Side-chain swaps in an antibody Fv against a helix-hairpin-helix domain

The binder covers one face of a helix and the neighbouring loops on a helix-hairpin-helix DNA-binding motif class 1 domain-containing protein from Polyangiaceae. The helix offers mostly small or nonpolar side chains, while the loops mix nonpolar residues with charged ones. Every structure and binding outcome described here is a computational prediction, and none has been measured.

Target sequence: MLDGGIADAEVPATAVLPDGRVVLNLASAEDLRRLPGIGPTKAAGILALRMKLKRFRKIEDLRRVKGIGRRSLERLRPLCVVDPP

Starting Fv: VH: EVQLVESGGGLVQPGGSLRLSCAASGFTLSNYVIHWVRQAPGKGLEWVAYIFPKFDLTSYADSVKGRFTISADTSKNTAYLQMNSLRAEDTAVYYCARAPPSRLGIELYWGQGTLVTVSS VL: DIQMTQSPSSLSASVGDRVTITCRASQSIYSALAWYQQKPGKAPKLLIYSASSLQSGVPSRFSGSRSGTDFTLTISSLQPEDFATYYCQQNYEGPGTFGQGTKVEIK

Predicted starting complex, target first:
């Protein structure tokens, strides 16, 4: 039984919310590759930008990643959050 | 097998210079973030600098800015920490560590450390 | 910068005791916290990542939990090999910062 004490300690921490959205400030490269159009190179670029900025502050920051333009951002917007809600 | 081996530590006088090496094997260094973390005798861990070679991204702790330079030679799979204008408070064991570039990324691999002693 | 305040700075316990160590973050870091074990003369060893996920090869007597900005490492039954200093590190905002450490000594 997972009693009422199913503490956060027993649930694997992931950067993907129950509704499937990816949390940008916690995501690994693997988490990011779940996103459409985000392969290994773009995932690494997102992580490098996150390091440069220390953290993302708004989803529009993603436009600074090579290969993520306005159209790509709009596809990603419903699939991501910057931080957990 | 992933390994990181530090070298280049030693005794140096205040104001002197030293270059530390972090030789990586079992992975391609340029694809990872490499950190230097130091530990003064009997004290805790202090982050010093990182490099993400693929993106030429570096960062330094305030205590070492302007004196230390982190770099990488990808052909030798090795990261370096050039330490100039050394002070007594820089005395520490210096570790290099590999971390993935993730916020939940974990520094999974550490070297054995190399001792730097700065004293008259 | 995000400060990590770790307590206690040291503790003494007997084999078999339940030991808890806490870290408090100066601001929200969500679940982006790691716990390390360091024995004298050795590099730190990762125990817990993402606040509560146990690293491969780490005994199940180690666990981590979070309540807001308070994080706890628990050793359910202290063993002789658990003599070490324990550090937390935030991984939310780069570069990560460490707590000052907790030395665990056997009585």
């Amino acid at each position: 039984m997972l009693d009422g004490g199913i503490a956060d300690a027993e649930v694997p921490a992931t950067a993907v919310l129950p509704d499937g959205r990816v949390v940008l400030n916690l995501a690994s490269a693997e988490d990011l590759r779940r996103l459409p159009g985000i392969g290994p190179t773009k995932a690494a670029g997102i992580l490098a930008l996150r390091m440069k900025l220390k953290r993302f502050r708004k989803i529009e920051d993603l436009r600074r990643v090579k290969g993520i333009g306005r159209r790509s951002l709009e596809r990603l917007r419903p699939l991501c959050v910057v931080d957990p809600p | 097998e992933v390994q990181l081996v530090e070298s280049g530590g030693g005794l140096v006088q205040p104001g002197g210079s030293l270059r530390l090496s972090c030789a990586a094997s079992g992975f391609t260094l340029s694809n990872y973030v490499i950190h230097w973390v130091r530990q003064a005798p009997g004290k805790g861990l202090e982050w010093v600098a990182y490099i993400f070679p693929k993106f030429d991204l570096t960062s330094y702790a305030d205590s070492v800015k302007g004196r230390f330079t982190i770099s990488a030679d990808t052909s030798k799979n090795t990261a370096y920490l050039q330490m100039n204008s050394l002070r007594a408070e820089d005395t520490a064991v210096y570790y290099c560590a590999r971390a993935p570039p993730s916020r939940l990324g974990i520094e999974l691999y550490w070297g054995q450390g190399t001792l730097v002693t700065v004293s008259s | 910068d995000i400060q990590m305040t770790q307590s206690p700075s040291s503790l003494s316990a007997s084999v078999g005791d339940r030991v808890t160590i806490t870290c408090r973050a100066s601001q929200s870091i969500y679940s982006a916290l790691a716990w390390y074990q360091q024995k004298p003369g050795k590099a730190p060893k990762l125990l817990i990542y993402s606040a509560s996920s146990l690293q491969s090869g780490v005994p199940s007597r180690f666990s981590g939990s979070r309540s807001g900005t308070d994080f706890t490492l628990t050793i359910s039954s202290l063993q002789p090999e658990d003599f070490a200093t324990y550090y937390c590190q935030q991984n939310y905002e780069g570069p990560g910062t460490f707590g000052q450490g907790t030395k665990v000594e056997i009585k």

HC and LC mark residues of the binder's heavy and light variable domains, numbered sequentially along each chain rather than by an antibody scheme. In the starting model, HC Y50, F52, F55, L57 and P101 lie along the target helix that bears G45, L47, A48 and M51. HC R103 and LC Y30, S31, Y92 and E93 meet the loops. Each mutant is made from the best design so far, the current lead, and compared with it.

Carrying HC L57H, LC Y30M and LC Y92R, the binder is predicted to interact with the target far more weakly than the starting design does. HC L57 in CDR-H2 rests on target A48, and LC Y30 in CDR-L1 on target L26 and P84. LC Y92 in CDR-L3 lies against target N25, L26 and R55 and hydrogen-bonds to D83. The mutant has no reliable pose. An arginine beside target R55 could be repelled, but the three swaps cannot be judged separately.

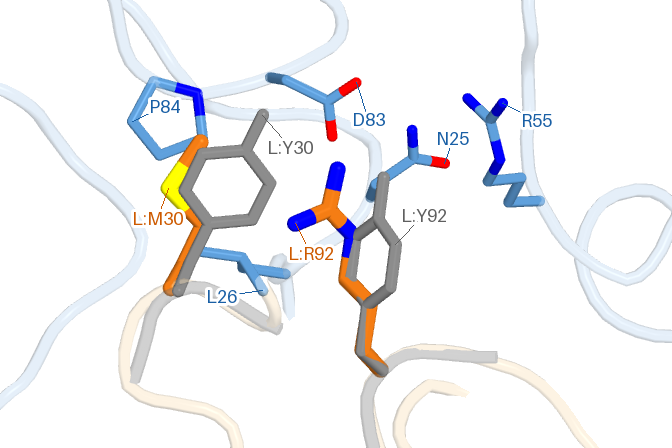
LC Y92R and Y30M on the earlier pose near target N25, L26, R55, D83 and P84, with old side chains gray, new ones orange and target residues blue. The close-ups each come from a single predicted structure, whose polar contacts are dashed; the text goes by what most predictions agree on, which may be fewer bonds.

Adding HC S102P should make binding much weaker. The CDR-H3 serine only grazes target L47 and R50, yet with proline the model cannot place the binder with confidence. Proline removes both a hydroxyl and a backbone NH and restricts the backbone, so the cost may lie in loop shape or hydrogen-bonding capacity.

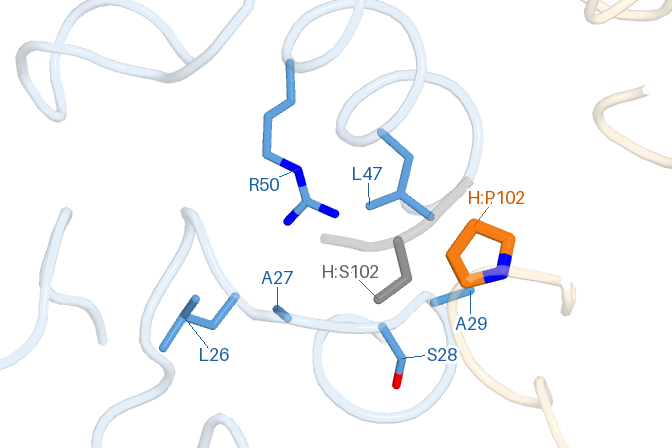
HC S102P on the earlier pose, with target L26 to A29, L47 and R50.

Scoring LC Y92Q suggests far poorer binding, and no dependable pose emerges. Glutamine can form hydrogen bonds, but it is shorter and more flexible than tyrosine. It probably cannot both cover target N25, L26 and R55 and reach D83, as the ring and its hydroxyl do.

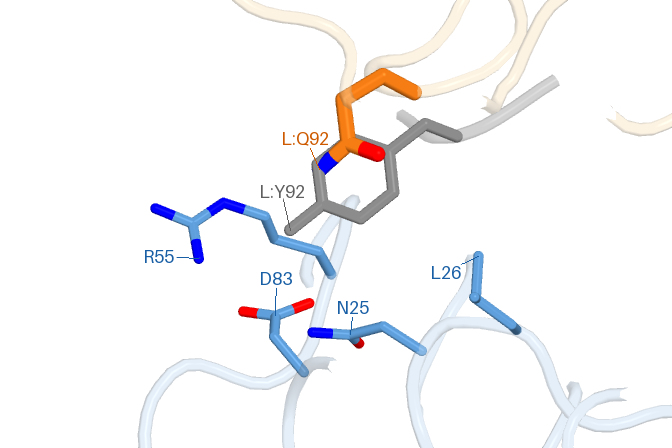
LC Y92Q on the earlier pose, with target N25, L26, R55 and D83.

Scored against the current lead, the HC F55M mutant is predicted to bind much worse. The CDR-H2 phenylalanine sits over target G45, where the absence of a side chain leaves a flat patch on the helix. With methionine the pose is uncertain. A flexible chain may cover this patch less well than a ring, even though both are nonpolar.

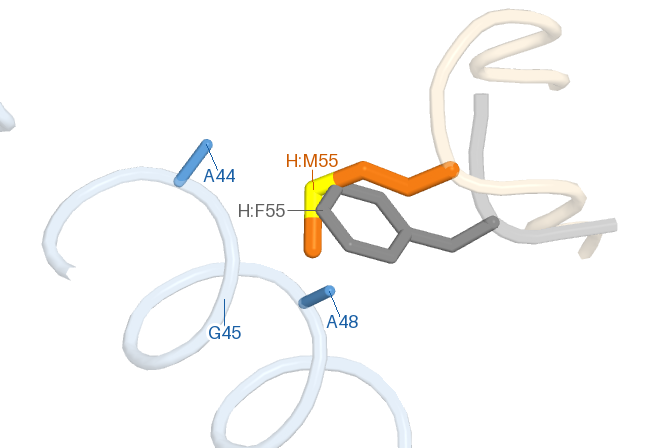
HC F55M on the earlier pose, with target A44, G45 and A48.

With HC L104P, HC G105L and LC S31N, the binder is expected to attach more firmly. Neither CDR-H3 position has a steady contact beforehand. In the shifted pose, HC P104 presses against target L47 and M51, HC L105 brushes M51, and HC Y50 gains a hydrogen bond to the M51 backbone. LC N31 exchanges the serine's packing on target A13 for light contact with A13, T14 and L26. Better cover of the nonpolar helix face is a plausible cause, though no single swap can take the credit. All three are carried forward in the new lead.

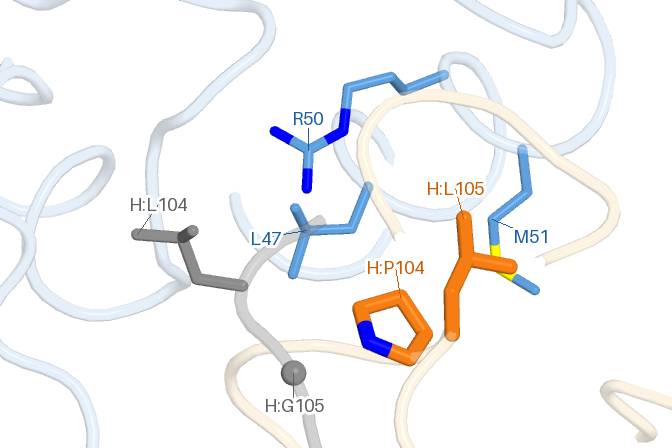
HC L104P and G105L beside target L47, R50 and M51, with the old binder laid onto the new pose.

As for HC F55L, the binder ends up with about the same predicted binding. In the current lead the phenylalanine spans target A44, G45 and A48, whereas leucine meets T41 in a different pose. A ring is therefore not indispensable, but the tie does not show that leucine does the same job. The lead keeps phenylalanine.

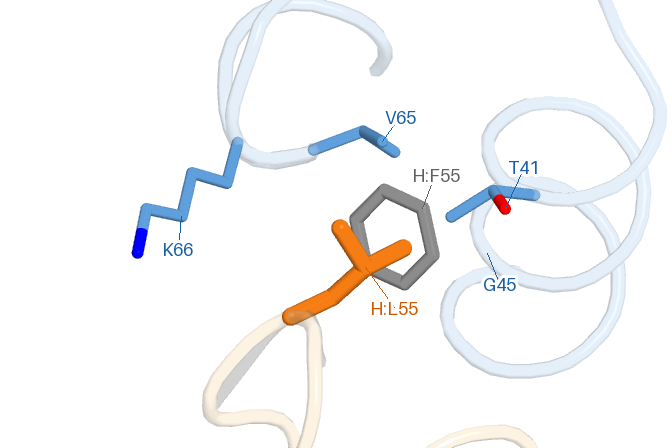
HC F55L with target T41, G45, V65 and K66, the old binder laid onto the new pose.

Carrying LC Y30E, the binder forms a modelled interaction far weaker than that of the current lead. The tyrosine lies across target L26, D83 and P84, and the glutamate mutant has no trustworthy pose. The swap probably strips ring packing from the leucine and proline while bringing a negative charge close to D83.

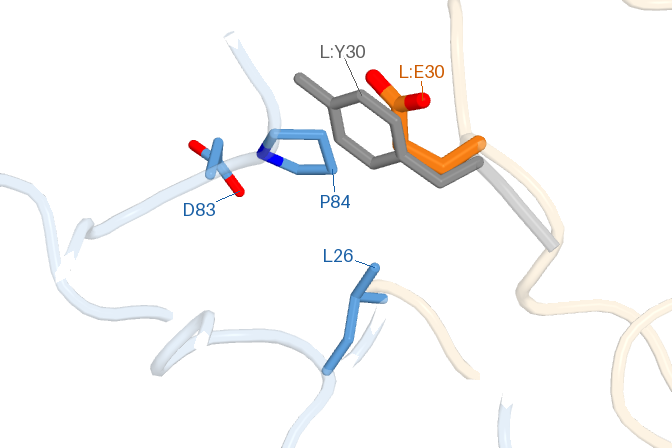
LC Y30E on the earlier pose, with target L26, D83 and P84.

Adding HC F55Y, HC P104Y and LC Y30M together should weaken binding greatly. The swaps alter the contacts with target A44, G45 and A48, with L47 and M51, and with L26, D83 and P84, respectively. No convincing pose remains to show which change matters most.

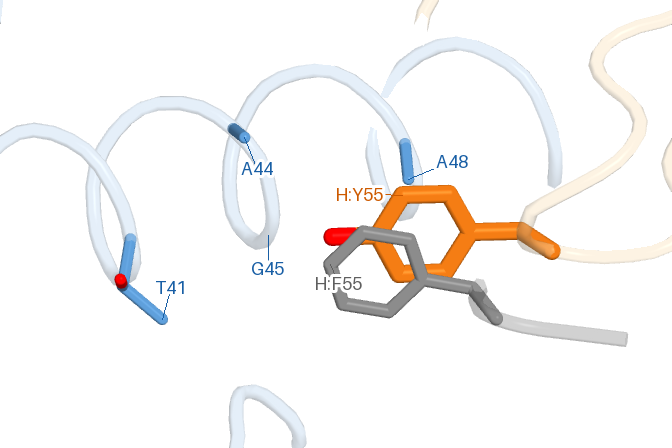
HC F55Y with target T41, A44, G45 and A48.

Scoring HC P104Y alone suggests poorer binding. The proline's packing on target L47 and M51 gives way to a glancing contact between tyrosine and target R50, and the pose shifts. Since the original leucine also makes no steady contact here, proline's compact ring or its hold on the backbone may count for more than bulk.

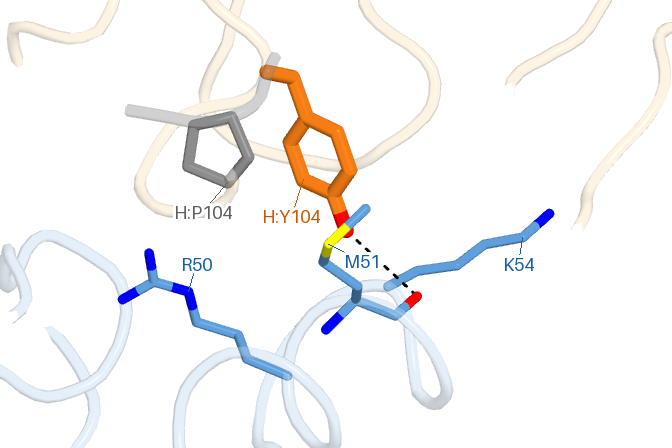
HC P104Y with target R50, M51 and K54, the old binder laid onto the new pose.

Set against the current lead, the LC G94K mutant is computed to bind worse. The CDR-L3 glycine forms a backbone-to-backbone hydrogen bond with target K54, while lysine makes only marginal contact with K54 in a shifted pose. Glycine may permit a close approach that a long side chain hinders, especially one with the same charge as its neighbour.

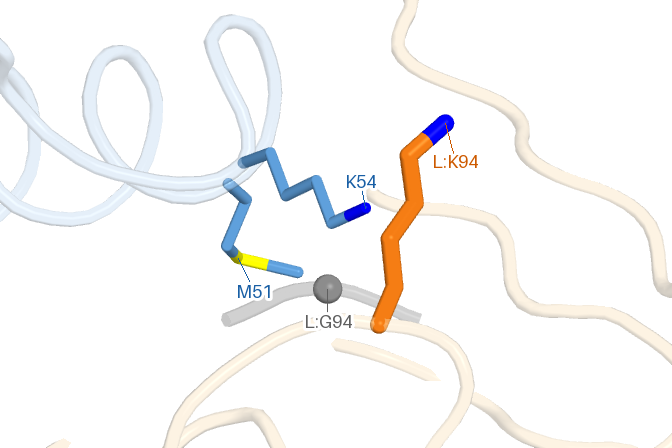
LC G94K with target M51 and K54.

Carrying HC P100N, the binder is predicted to attach more firmly. Neither residue holds a steady contact with the target, but the pose shifts, HC S102 gains a hydrogen bond to target E30, and HC R103 settles against target S28. Removing proline's constraint may free CDR-H3 to reach these polar partners. This mutant becomes the current lead.

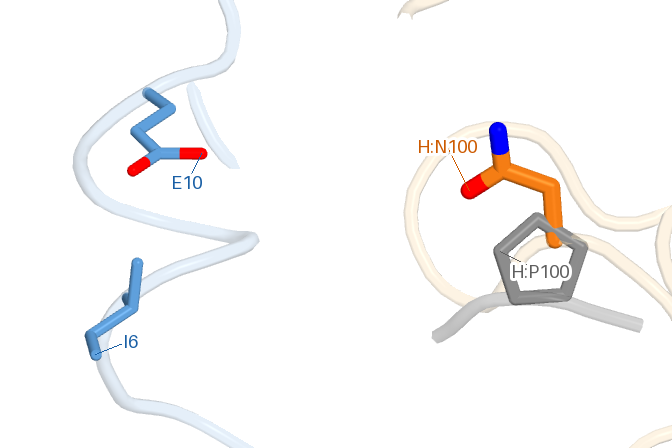
HC P100N with target I6 and E10.

As for HC Y32F, HC Y50E and LC Y30T, the binder ends up binding far worse in the prediction, with no well-defined pose. HC Y32 in CDR-H1 has no steady contact to lose. HC Y50, however, packs against target M51 and hydrogen-bonds to its backbone, and LC Y30 covers target L26, D83 and P84. Losing these rings is the likely cause, although the contributions are not separated.

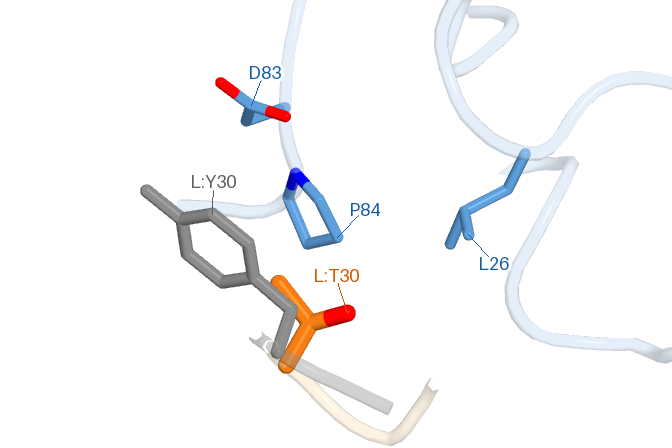
LC Y30T with target L26, D83 and P84.

With HC E107L, the binder's predicted interaction is stronger than that of the current lead. This CDR-H3 position makes no steady target contact before or after, and the one change seen is that HC L105 stops packing on target M51. The contacts do not explain the gain, which might come from removing a charge or altering the loop's support. The swap is carried forward.

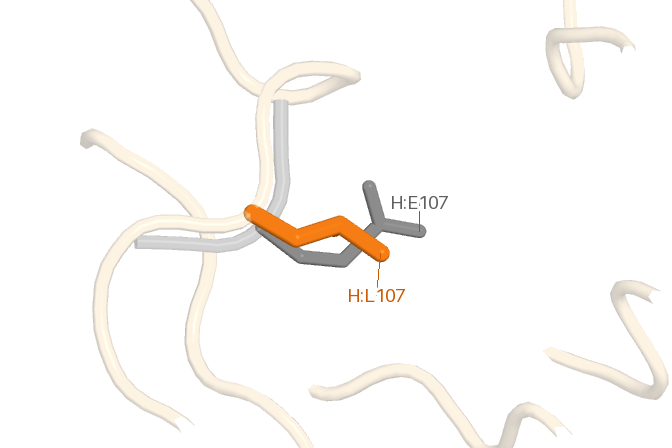
HC E107L, with the old binder laid onto the new pose and no target residue close enough to draw.

Adding HC L105F should make binding much weaker. Leucine just reaches target M51, whereas phenylalanine finds no steady partner and the pose shifts. HC S102 loses its hydrogen bonds to target E30 and the A29 backbone, and HC R103 leaves target S28. New contacts, from HC F52 to target M51 and from HC S102 to target S28 and R50, evidently do not compensate. The larger ring may push CDR-H3 out of position.

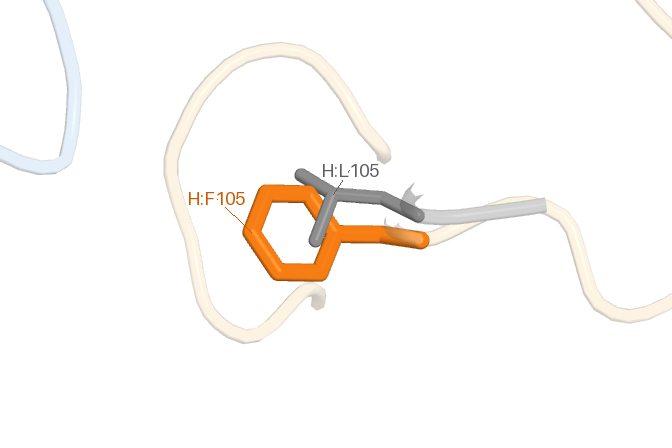
HC L105F, with the old binder laid onto the new pose and no target residue near enough to appear.

Scoring LC E93W suggests poorer binding. The CDR-L3 glutamate lies against target K54 and forms a salt bridge with R55. Tryptophan packs on R55 but gives up both the K54 contact and the charge pairing, so this basic loop appears to prefer an acid to a large ring.

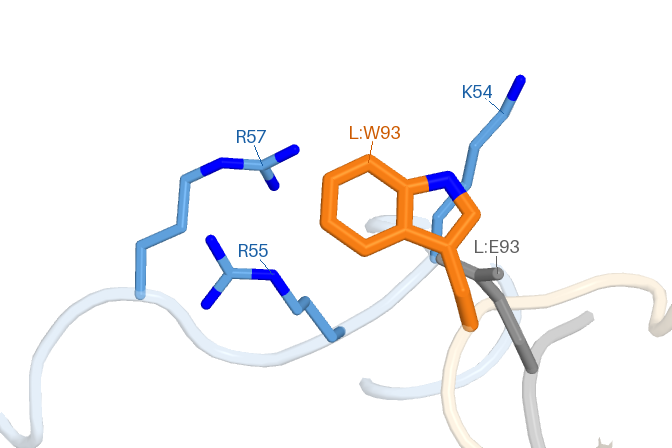
LC E93W with target K54, R55 and R57.

Compared with the current lead, the HC F52W mutant is judged about equivalent in predicted binding. The CDR-H2 phenylalanine rests on target A48, and tryptophan extends the contact to A44, L47 and M51. The helix face has room for the larger ring, but the broader contact brings no clear benefit, and phenylalanine stays.

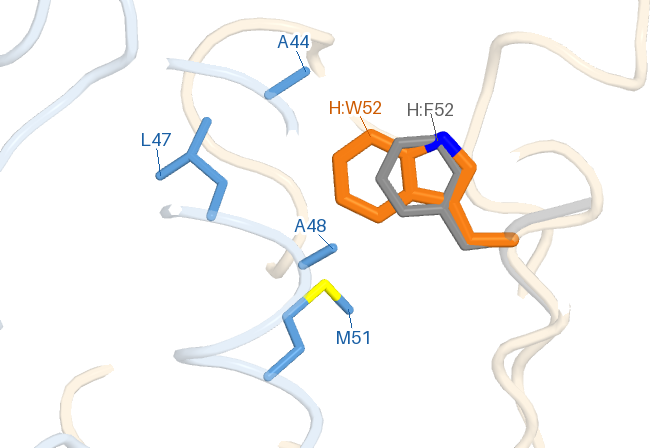
HC F52W with target A44, L47, A48 and M51.

Carrying HC R103P, LC Y30K and LC Y92F, the binder is expected to attach much less firmly. In a shifted pose, HC P103 meets target L26, A27 and R50 instead of S28, and LC K30 keeps only a faint contact with target P84. LC F92 packs on target R55 and bonds to it through the backbone, but lacks the hydroxyl for D83. HC S102 loses its bonds to target A29 and E30, and HC L57 leaves A48, while HC N31 and Y32 pick up target G5 and A7. The losses appear to outweigh the gains, though none of the swaps is isolated.

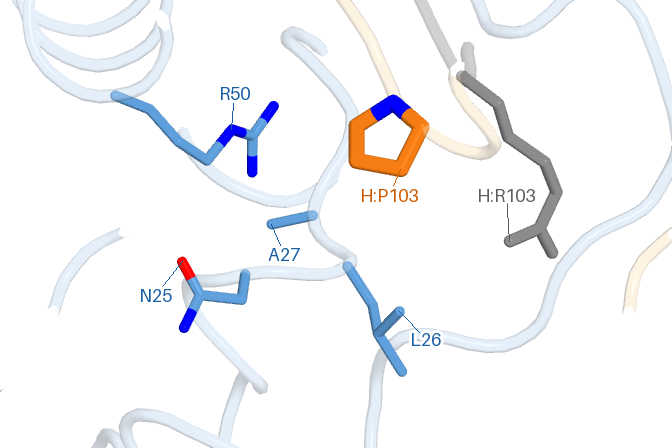
HC R103P with target N25, L26, A27 and R50, the old binder laid onto the new pose.

The best design overall carries HC P100N, L104P, G105L and E107L with LC S31N. It is predicted to bind far better than the starting design, and its interface is modelled with confidence.

Final Fv: VH: EVQLVESGGGLVQPGGSLRLSCAASGFTLSNYVIHWVRQAPGKGLEWVAYIFPKFDLTSYADSVKGRFTISADTSKNTAYLQMNSLRAEDTAVYYCARANPSRPLILLYWGQGTLVTVSS VL: DIQMTQSPSSLSASVGDRVTITCRASQSIYNALAWYQQKPGKAPKLLIYSASSLQSGVPSRFSGSRSGTDFTLTISSLQPEDFATYYCQQNYEGPGTFGQGTKVEIK

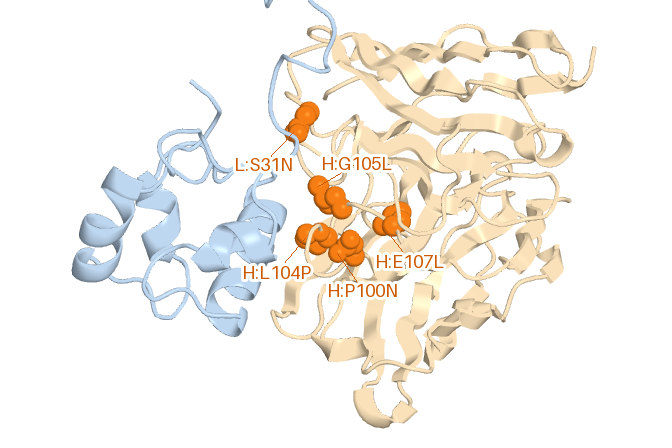
The final complex, with the target pale blue, the binder pale orange and side chains that differ from the start as orange spheres.

On the target helix, the predictions favor close nonpolar cover of A44, G45, L47, A48 and M51. HC V33, F52, F55, L57 and P104 supply it, with HC Y50 adding both a ring and a hydrogen bond at M51. Extra bulk brings no advantage: tryptophan only ties at HC 52, and aromatic swaps at HC 104 and 105 lose ground. At HC 55, leucine ties in another pose and methionine is disfavored.

On the loops, the predictions favor tyrosines at LC 30 and 92 around target N25, L26, R55, D83 and P84. Every mutant replacing either fares far worse, although only Y30E and Y92Q are tested alone. The basic K54 and R55 pair is best served by an acid at LC 93 and glycine at LC 94, rather than tryptophan and lysine.

At target S28, A29 and E30, the predictions favor a CDR-H3 that presents HC R103 for packing and HC S102 for hydrogen bonding. Proline suits HC 104 but is best avoided at HC 100 and 102. Asparagine at HC 100 and leucine at HC 107 each improve predicted binding without steady target contact, so this target also appears to reward residues that shape the loop from outside the interface.